Engineer: The target is an archaeal MoaD/ThiS family protein.

Target sequence: MLIMKIKLLYDRGEKIIEVDKDVKVRDILERAGINTETVIVKKDGNIVTEEEELKTGDIIEAVRIISGG

Starting antibody Fv: VH: EVQLVESGGDLVKPGGSLKLSCAASGFRLRLYFTSWVRQTPDKRLEWVATISTYKANIYYPDTVKGRFTISRDNAKNTLYLQMSSLKSEDTAMYYCTRRNVDYSDENALTDYWGQGTSVTVSS VL: NIMMTQSPSSLAVSAGEKVTMNCKSSQSLFDDDFGKNFLAWYQQKPGQSPKLLIYWASTRASGVPDRFTGSGSGTDFTLTISSVQTEDLAVYYCHQYLDPPGFTFGGGTKLEIK

Structure prediction before any mutation:
Amino acid sequence: MLIMKIKLLYDRGEKIIEVDKDVKVRDILERAGINTETVIVKKDGNIVTEEEELKTGDIIEAVRIISGG
Amino acid sequence: EVQLVESGGDLVKPGGSLKLSCAASGFRLRLYFTSWVRQTPDKRLEWVATISTYKANIYYPDTVKGRFTISRDNAKNTLYLQMSSLKSEDTAMYYCTRRNVDYSDENALTDYWGQGTSVTVSS
Amino acid sequence: NIMMTQSPSSLAVSAGEKVTMNCKSSQSLFDDDFGKNFLAWYQQKPGQSPKLLIYWASTRASGVPDRFTGSGSGTDFTLTISSVQTEDLAVYYCHQYLDPPGFTFGGGTKLEIK
């Protein structure tokens, strides 16, 4: 598979994002205009880093980091 | 707003070469799959080249492989199609297209097409 | 490459009549992971670039009149115009976007208004 379709969940919305095979989470975030430092990323419910590799059908959830006092 | 403007179409003899340009505005080319699609005189639409997002993977159908080269200048936000060994069957209107790969149920899927640039290959 | 076949190649009807045109793909356009058919219909009026009418096989693009209806699934798809208007004179293309590197189109159906 040369092309991947990735579902991204962010701000209660979802998008299907089509990218090259072997792209990483950070590429998805850049495409969506999301600063990697502002979110925690989950793949299949597990926290992953921006360097995590992706495959077609992956669901990526970007959760805003909420800073507390 | 998103715009695509093709240029460089001309009359060329068989065996000749031509370079088409597509100036993009309103978005960054490296973030989207972009393609050249041609429309022949009988009104058929034929895909001729695609360049992918960040990795810039390049794809061609067998009809143009080895003769056409798609490329992208991210600094100028411009897509190119270098055509060589042109044949009469390459005569067409050449369109630059961007496919909207961020599909969602809440947003309309949108495609963007330029106005086209005409290429005629004739003796 | 996924081959797309359209029929008929052309037809002529009077304004107000119902029109049906068909599109077949050489393999299924339904993606189980996303639950959608990756099939679009385009309208190209004389002297214009193609314009998106329908995506996901049956969803109308913004501003498209409800007389245009897309239907079908898998390998067989239909575009129906319930009451043709004079401004509907165009060539209509089906297009698959399941395999993005090789975006393919049907041969088109030319609609003429008597």
């Amino acid at each position: 598979m040369l092309i991947m379709k990735i579902k991204l969940l962010y701000d209660r919305g979802e998008k299907i994002i089509e990218v090259d095979k072997d792209v990483k989470v950070r590429d998805i975030l850049e495409r969506a205009g999301i600063n990697t430092e502002t979110v925690i990323v989950k793949k299949d419910g597990n926290i992953v880093t921006e360097e995590e590799e992706l495959k077609t059908g992956d669901i990526i959830e970007a959760v805003r980091i909420i800073s507390g006092g | 707003e998103v715009q695509l403007v093709e240029s460089g179409g001309d009359l060329v003899k068989p065996g000749g070469s031509l370079k088409l340009s597509c100036a993009a505005s309103g978005f960054r080319l490296r973030l989207y799959f972009t393609s050249w699609v041609r429309q022949t005189p009988d009104k058929r639409l034929e895909w001729v080249a695609t360049i992918s997002t960040y990795k810039a993977n390049i794809y061609y159908p067998d009809t143009v492989k080895g003769r056409f080269t798609i490329s992208r200048d991210n600094a100028k936000n411009t897509l190119y199609l270098q055509m060589s060994s042109l044949k009469s069957e390459d005569t067409a209107m050449y369109y630059c297209t961007r496919r909207n790969v961020d599909y969602s149920d809440e947003n309309a899927l949108t495609d963007y097409w330029g106005q086209g640039t005409s290429v005629t290959v004739s003796s | 490459n996924i081959m797309m076949t359209q029929s008929p190649s052309s037809l002529a009807v009077s304004a107000g009549e119902k029109v049906t045109m068909n599109c077949k793909s050489s393999q299924s356009l339904f993606d189980d992971d996303f639950g959608k058919n990756f099939l679009a219909w385009y309208q190209q009026k004389p002297g214009q670039s193609p314009k998106l009418l329908i995506y996901w096989a049956s969803t109308r693009a913004s501003g498209v009149p409800d007389r245009f209806t897309g239907s079908g699934s898998g390998t067989d798809f239909t575009l129906t115009i319930s009451s043709v208007q004079t401004e509907d004179l165009a060539v209509y293309y089906c297009h698959q976007y399941l395999d993005p590197p090789g975006f393919t189109f049907g041969g088109g159906t030319k609609l003429e208004i008597k």

Analyst: All structures and binding outcomes here are computed predictions, not measurements.

Engineer: Numbering each chain sequentially, the first step is heavy K55I, Y59Q and D102T with light L98V. Would this variant lose grip on the target?

Analyst: Yes, its predicted grip loosens. Two charges and an aromatic ring go, but neither design can be placed reliably on the target, so contacts offer no explanation. The start remains the baseline.

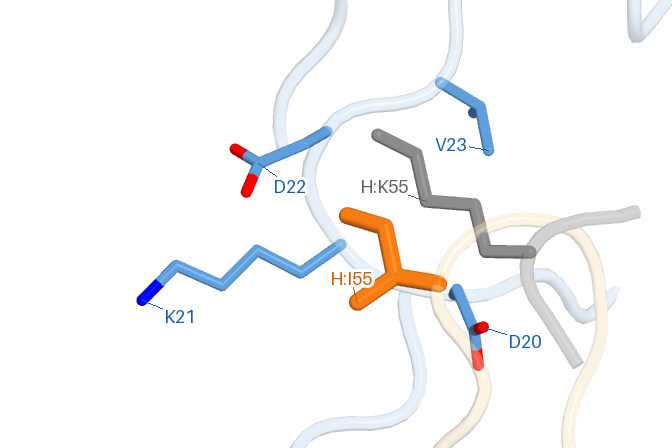
Heavy K55I near target D20 to V23, with the old side chain gray, the new one orange and target residues blue. Each close-up shows one of several predicted models, with close polar atoms joined by dashes; the text follows the consensus of the predictions, so the two can differ.

Engineer: Is binding better after heavy D102L with light D33Y, F34I and P100A, or not?

Analyst: Not better; predicted binding is about unchanged. Trading two aspartates for more hydrophobic residues still leaves the binding position unresolved.

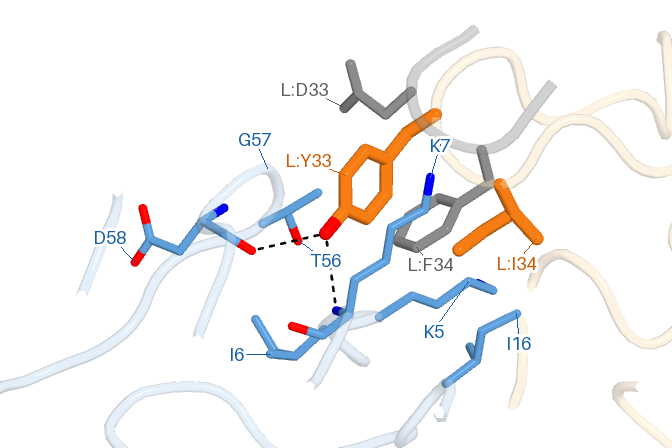
Light D33Y and F34I near target K5, K7, I16 and G57.

Engineer: Do heavy L31Y, Y32F and T53I with light F34L reduce affinity?

Analyst: Yes, they reduce predicted affinity. Without a trustworthy arrangement of the complex, the cause is unclear.

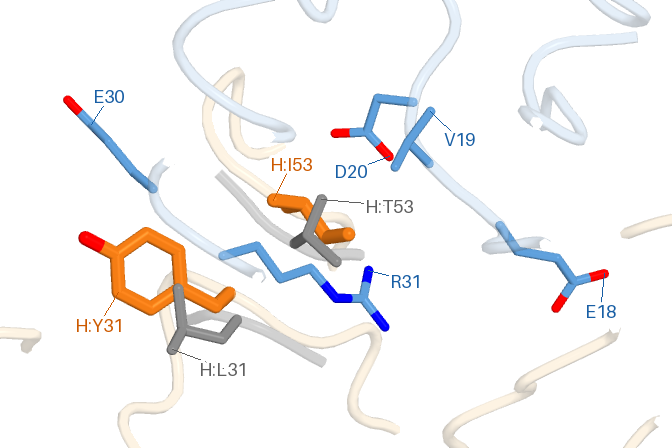
Heavy L31Y and T53I near target V19, D20, E30 and R31.

Engineer: Would a variant with heavy Y54F and V101D plus light F38Y lose grip?

Analyst: No, its modelled grip tightens greatly, and a definite binding position emerges. Heavy F54 in CDR-H2 rests against the target helix at D27 and E30, while its backbone hydrogen-bonds to target D20. Heavy D101 in CDR-H3 forms a salt bridge with target R31 and pairs backbones with target E18, despite their like charges. Light Y38 in CDR-L1 lies against target K5. No substitution can be credited alone, and all three enter the baseline.

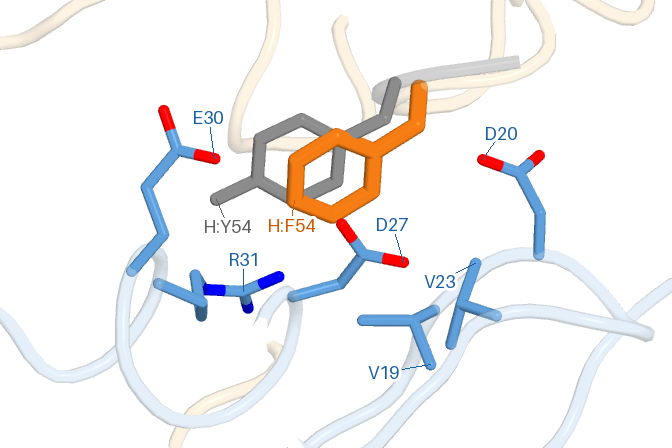
Heavy Y54F near target D20, D27 and E30.

Engineer: Is binding better after heavy F54Y and D101L?

Analyst: No, it's predicted to be far worse. Heavy Y54 keeps the backbone bond but leaves the helix. Leucine at heavy 101 cannot form the salt bridge to target R31, and the backbone bond to target E18 also goes. Either substitution could be responsible.

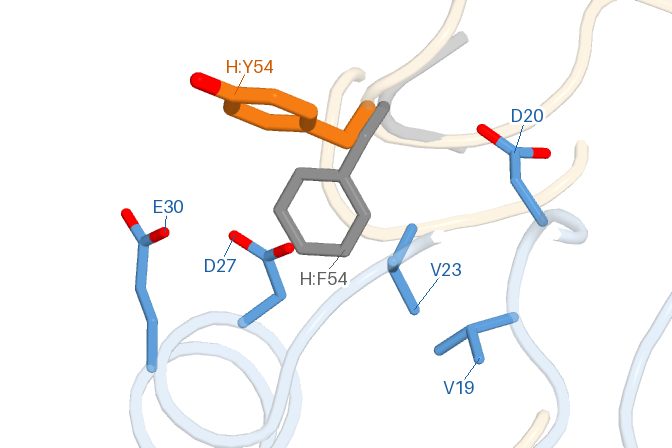
Heavy F54Y near target D20, D27 and E30.

Engineer: Do heavy L31V, S52F and E106G with light D99Y reduce affinity?

Analyst: No, computed affinity stays about level. Heavy V31 preserves leucine's contacts with target E30 and R31. Heavy F52 trades a hydrogen bond to target D20 for packing against target L2, I3 and D20, perhaps an even exchange. The other two positions hardly reach the target to begin with. The baseline stands.

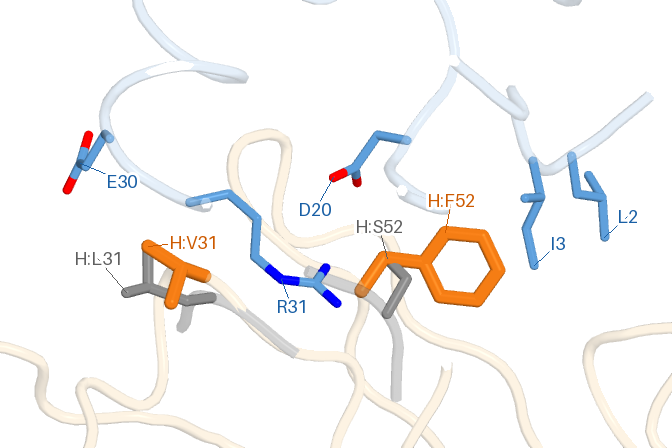
Heavy L31V and S52F near target L2, I3, D20, E30 and R31.

Engineer: Would heavy K55P and Y103D loosen the grip?

Analyst: Yes, the predicted grip loosens sharply, and the antibody no longer has a reliable placement. In the baseline, the backbones of heavy K55 and Y103 hydrogen-bond to target D20 and I16, respectively. Proline lacks an amide hydrogen and restricts the loop, so it may disrupt the first bond, though the aspartate could also contribute.

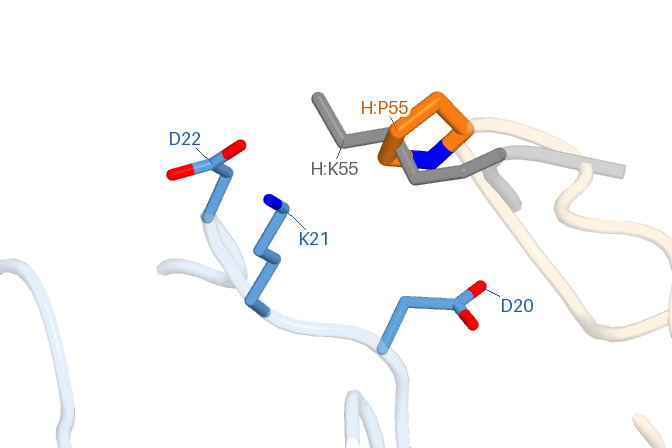
Heavy K55P near target D20, K21 and D22.

Engineer: Is binding better after heavy F33L and N57E, or not?

Analyst: Better, yes, in the prediction. Heavy L33 in CDR-H1 retains contact with target I3 and E18 but not V19. Heavy E57 gives up asparagine's contact with target L2 and only grazes target D20. Heavy Y103 also loses its backbone bond to target I16, so the contacts don't explain the gain. Both substitutions join the baseline.

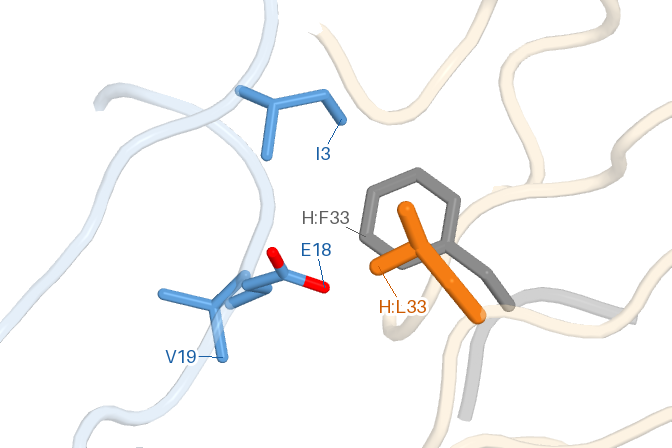
Heavy F33L near target I3, E18 and V19.

Engineer: Do heavy R28K, F54G and D101P with light D33N reduce affinity?

Analyst: Yes, predicted affinity falls steeply. Heavy K28 keeps the salt bridge to target E30, but heavy G54 loses both the packing against target D27 and the bond to target D20. Heavy P101 has no charge to pair with target R31, and light N33 leaves target G57. The losses at heavy 54 and 101 are plausible causes, again inseparable.

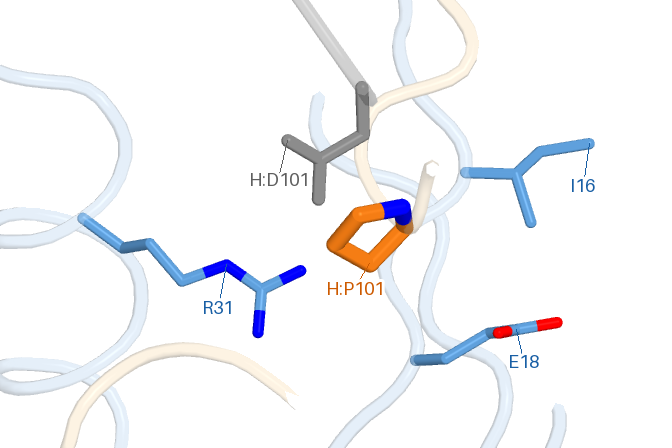
Heavy D101P near target I16, E18 and R31, with the old binder overlaid on the new pose.

Engineer: Would a variant with heavy R99P, D101S and Y103F plus light D33N lose grip?

Analyst: Yes, its grip is expected to loosen. Salt bridges from heavy R99 to target E18 and heavy D101 to target R31 disappear. Heavy S101 hydrogen-bonds to both those target residues, and heavy F103 pairs backbones with target I16. These neutral bonds may not make up for the charge pairs, although light 33 also eases away from target G57.

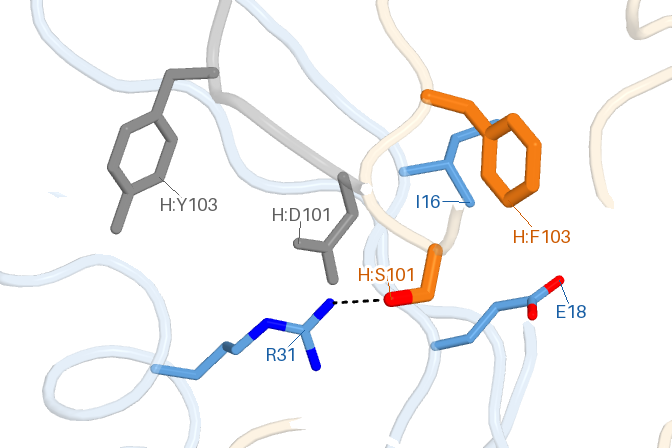
Heavy D101S and Y103F near target I16, E18 and R31, with the old binder overlaid on the new pose.

Engineer: Is binding better after heavy Y103F and S104D?

Analyst: Not better; it's modelled as about unchanged. Either ring at heavy 103 lies against target K15, suggesting the hydroxyl is dispensable, and neither residue at heavy 104 makes lasting contact. The baseline stays.

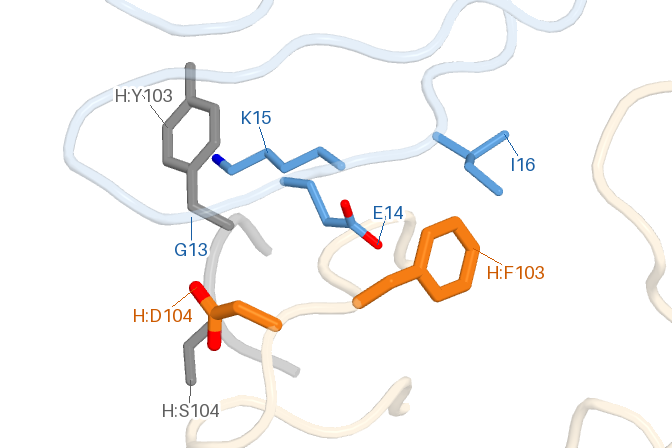
Heavy Y103F and S104D near target G13 to I16, with the old binder overlaid on the new pose.

Engineer: Do heavy F54Y and E57N with light D31S reduce affinity?

Analyst: Yes, they greatly reduce predicted affinity. Heavy Y54 adds hydrogen bonds to target D27 and E30, but heavy L31 stops packing against target R31. The other two substituted positions have only marginal contact. Both steps restoring this tyrosine fare much worse, hinting that its hydroxyl fits poorly beside the helix, though neither isolates it.

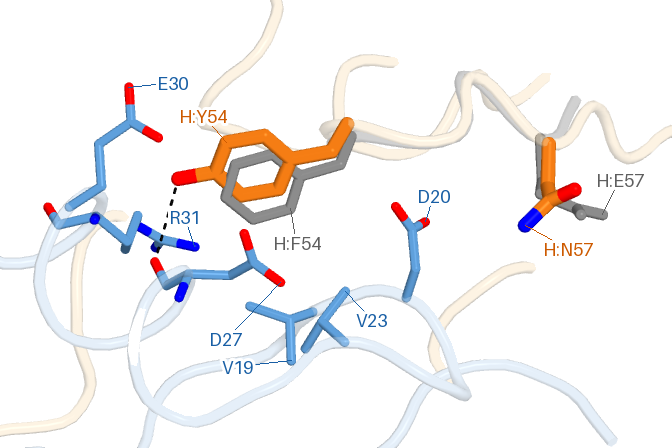
Heavy F54Y and E57N near target D20, D27, E30 and R31.

Engineer: Would heavy L31P, S52G and Y103L loosen the grip?

Analyst: Yes, the computed grip is far looser. Heavy P31 loses contact with target E30, heavy G52 lacks the hydroxyl for bonding to target D20, and heavy L103 leaves target K15. The salt bridge from heavy R28 to target E30 also goes. Losses across all three heavy loops probably add up.

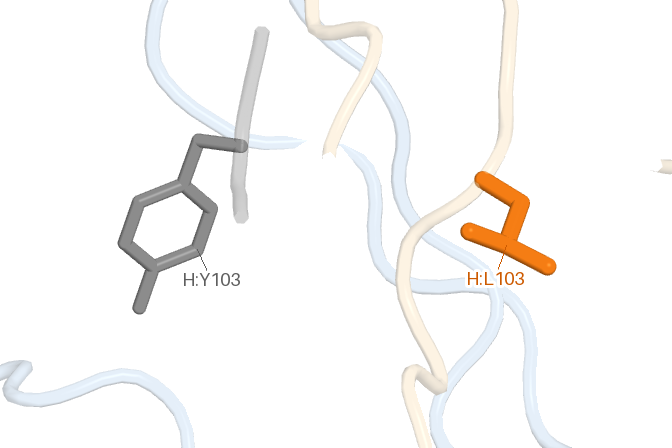
Heavy Y103L, with the old binder overlaid on the new pose and no target residue close enough to draw.

Engineer: Is binding better after heavy Y103F and S104D with light T59N and P101V, or not?

Analyst: Better, yes, as predicted. The heavy 103 ring shifts from target K15 to the hydrophobic I16, and heavy D104 brushes target G13 and E14. Light V101 touches target I3 less than proline does, while light 59 stays off the target. The heavy pair alone makes little difference, so at least one light substitution seems necessary, perhaps by altering loop shape. All four enter the baseline.

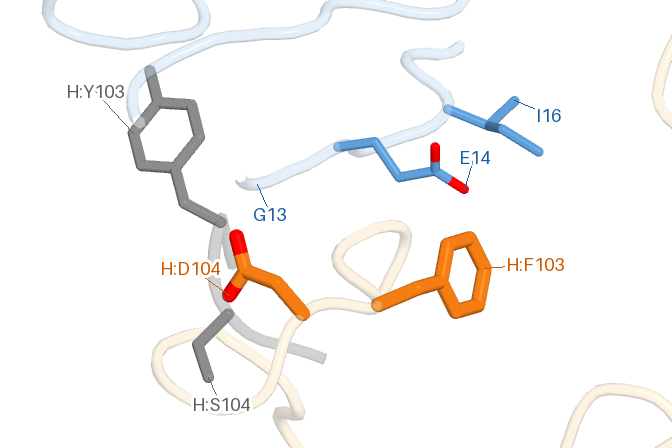
Heavy Y103F and S104D near target G13, E14 and I16, with the old binder overlaid on the new pose.

Engineer: Do heavy Y32R, S52G, T53S and F103S reduce affinity?

Analyst: Yes, they reduce modelled affinity. Heavy R32 puts a positive charge beside target R31. Heavy G52 and S53 thin the hydrogen bonding around target D20, and heavy S53, lacking threonine's methyl, loses target V19. Heavy S103 gives up the packing against target I16. Any of these could contribute.

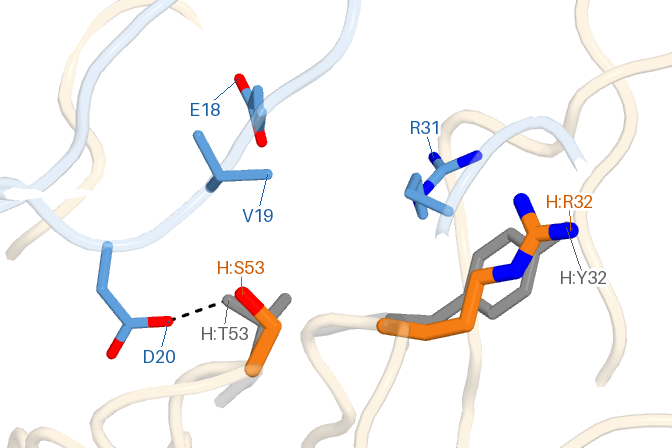
Heavy T53S and Y32R near target V19, D20 and R31.

Engineer: Would a variant with heavy R28K and N107G plus light N37Q lose grip?

Analyst: No, its predicted grip stays about the same. Heavy K28 loses the salt bridge to target E30, and the other two positions remain off the target. That bridge may be dispensable, or offset by new contacts from heavy E57 to target L2 and light K36 to target I16. The baseline holds.

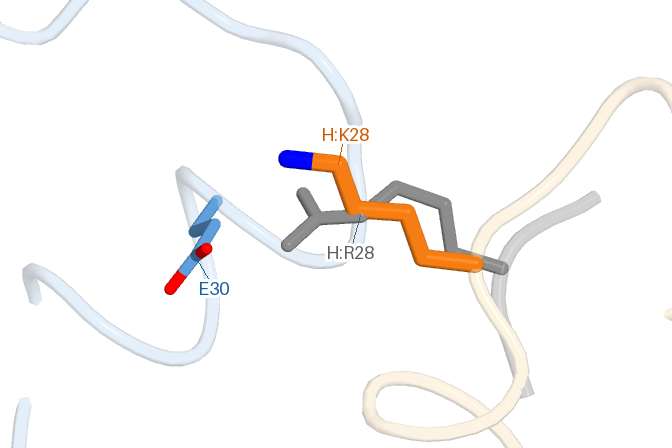
Heavy R28K near target E30.

Engineer: Is binding better after heavy R99P and A108P?

Analyst: Not better; it's computed to be about unchanged, and neither is kept. Neither proline holds onto the target, and the salt bridge to target E18 goes. New packing by heavy D101 on target K15 and light P100 on target E18 may compensate. This suggests the earlier decline involving heavy R99P owes more to its companions, possibly heavy D101S.

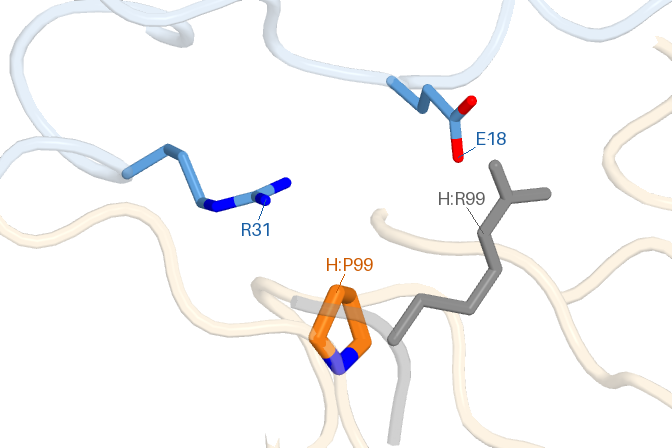
Heavy R99P near target E18 and R31.

Engineer: Which design is best overall?

Analyst: The baseline carrying heavy F33L, Y54F, N57E, V101D, Y103F and S104D with light F38Y, T59N and P101V. It is predicted to bind far better than the start, with a confidently modelled interface.

Final sequence: VH: EVQLVESGGDLVKPGGSLKLSCAASGFRLRLYLTSWVRQTPDKRLEWVATISTFKAEIYYPDTVKGRFTISRDNAKNTLYLQMSSLKSEDTAMYYCTRRNDDFDDENALTDYWGQGTSVTVSS VL: NIMMTQSPSSLAVSAGEKVTMNCKSSQSLFDDDFGKNYLAWYQQKPGQSPKLLIYWASNRASGVPDRFTGSGSGTDFTLTISSVQTEDLAVYYCHQYLDPVGFTFGGGTKLEIK

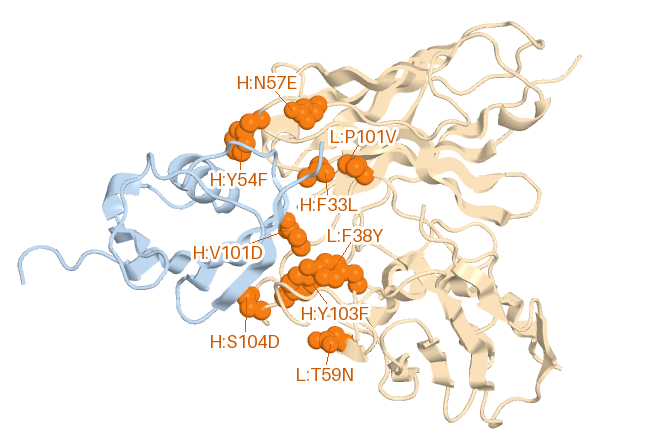
The final complex, with the target pale blue, the binder pale orange and side chains that differ from the start as orange spheres.

Engineer: What does this target want from a binder?

Analyst: At the target helix, the predictions favor phenylalanine at heavy 54 against target D27, aspartate at heavy 101 paired with target R31, and an aliphatic residue such as leucine or valine at heavy 31. Around target D20, they favor hydroxyls at heavy S52 and T53, plus backbone hydrogen bonds from heavy 53 to 55.

Along the target's strands and adjoining loops, they favor an aromatic ring at heavy 103 against target I16, heavy L33 against target I3 and E18, and light F34 and Y38 around target K5. The salt bridges from heavy R28 and R99 look more replaceable.

Since the substitutions come in groups, these preferences are inferences. On that footing, the predictions favor avoiding tyrosine or glycine at heavy 54, uncharged residues at heavy 101, proline at heavy 31 or 55, glycine at heavy 52, positive charge at heavy 32, and loss of the ring at heavy 103.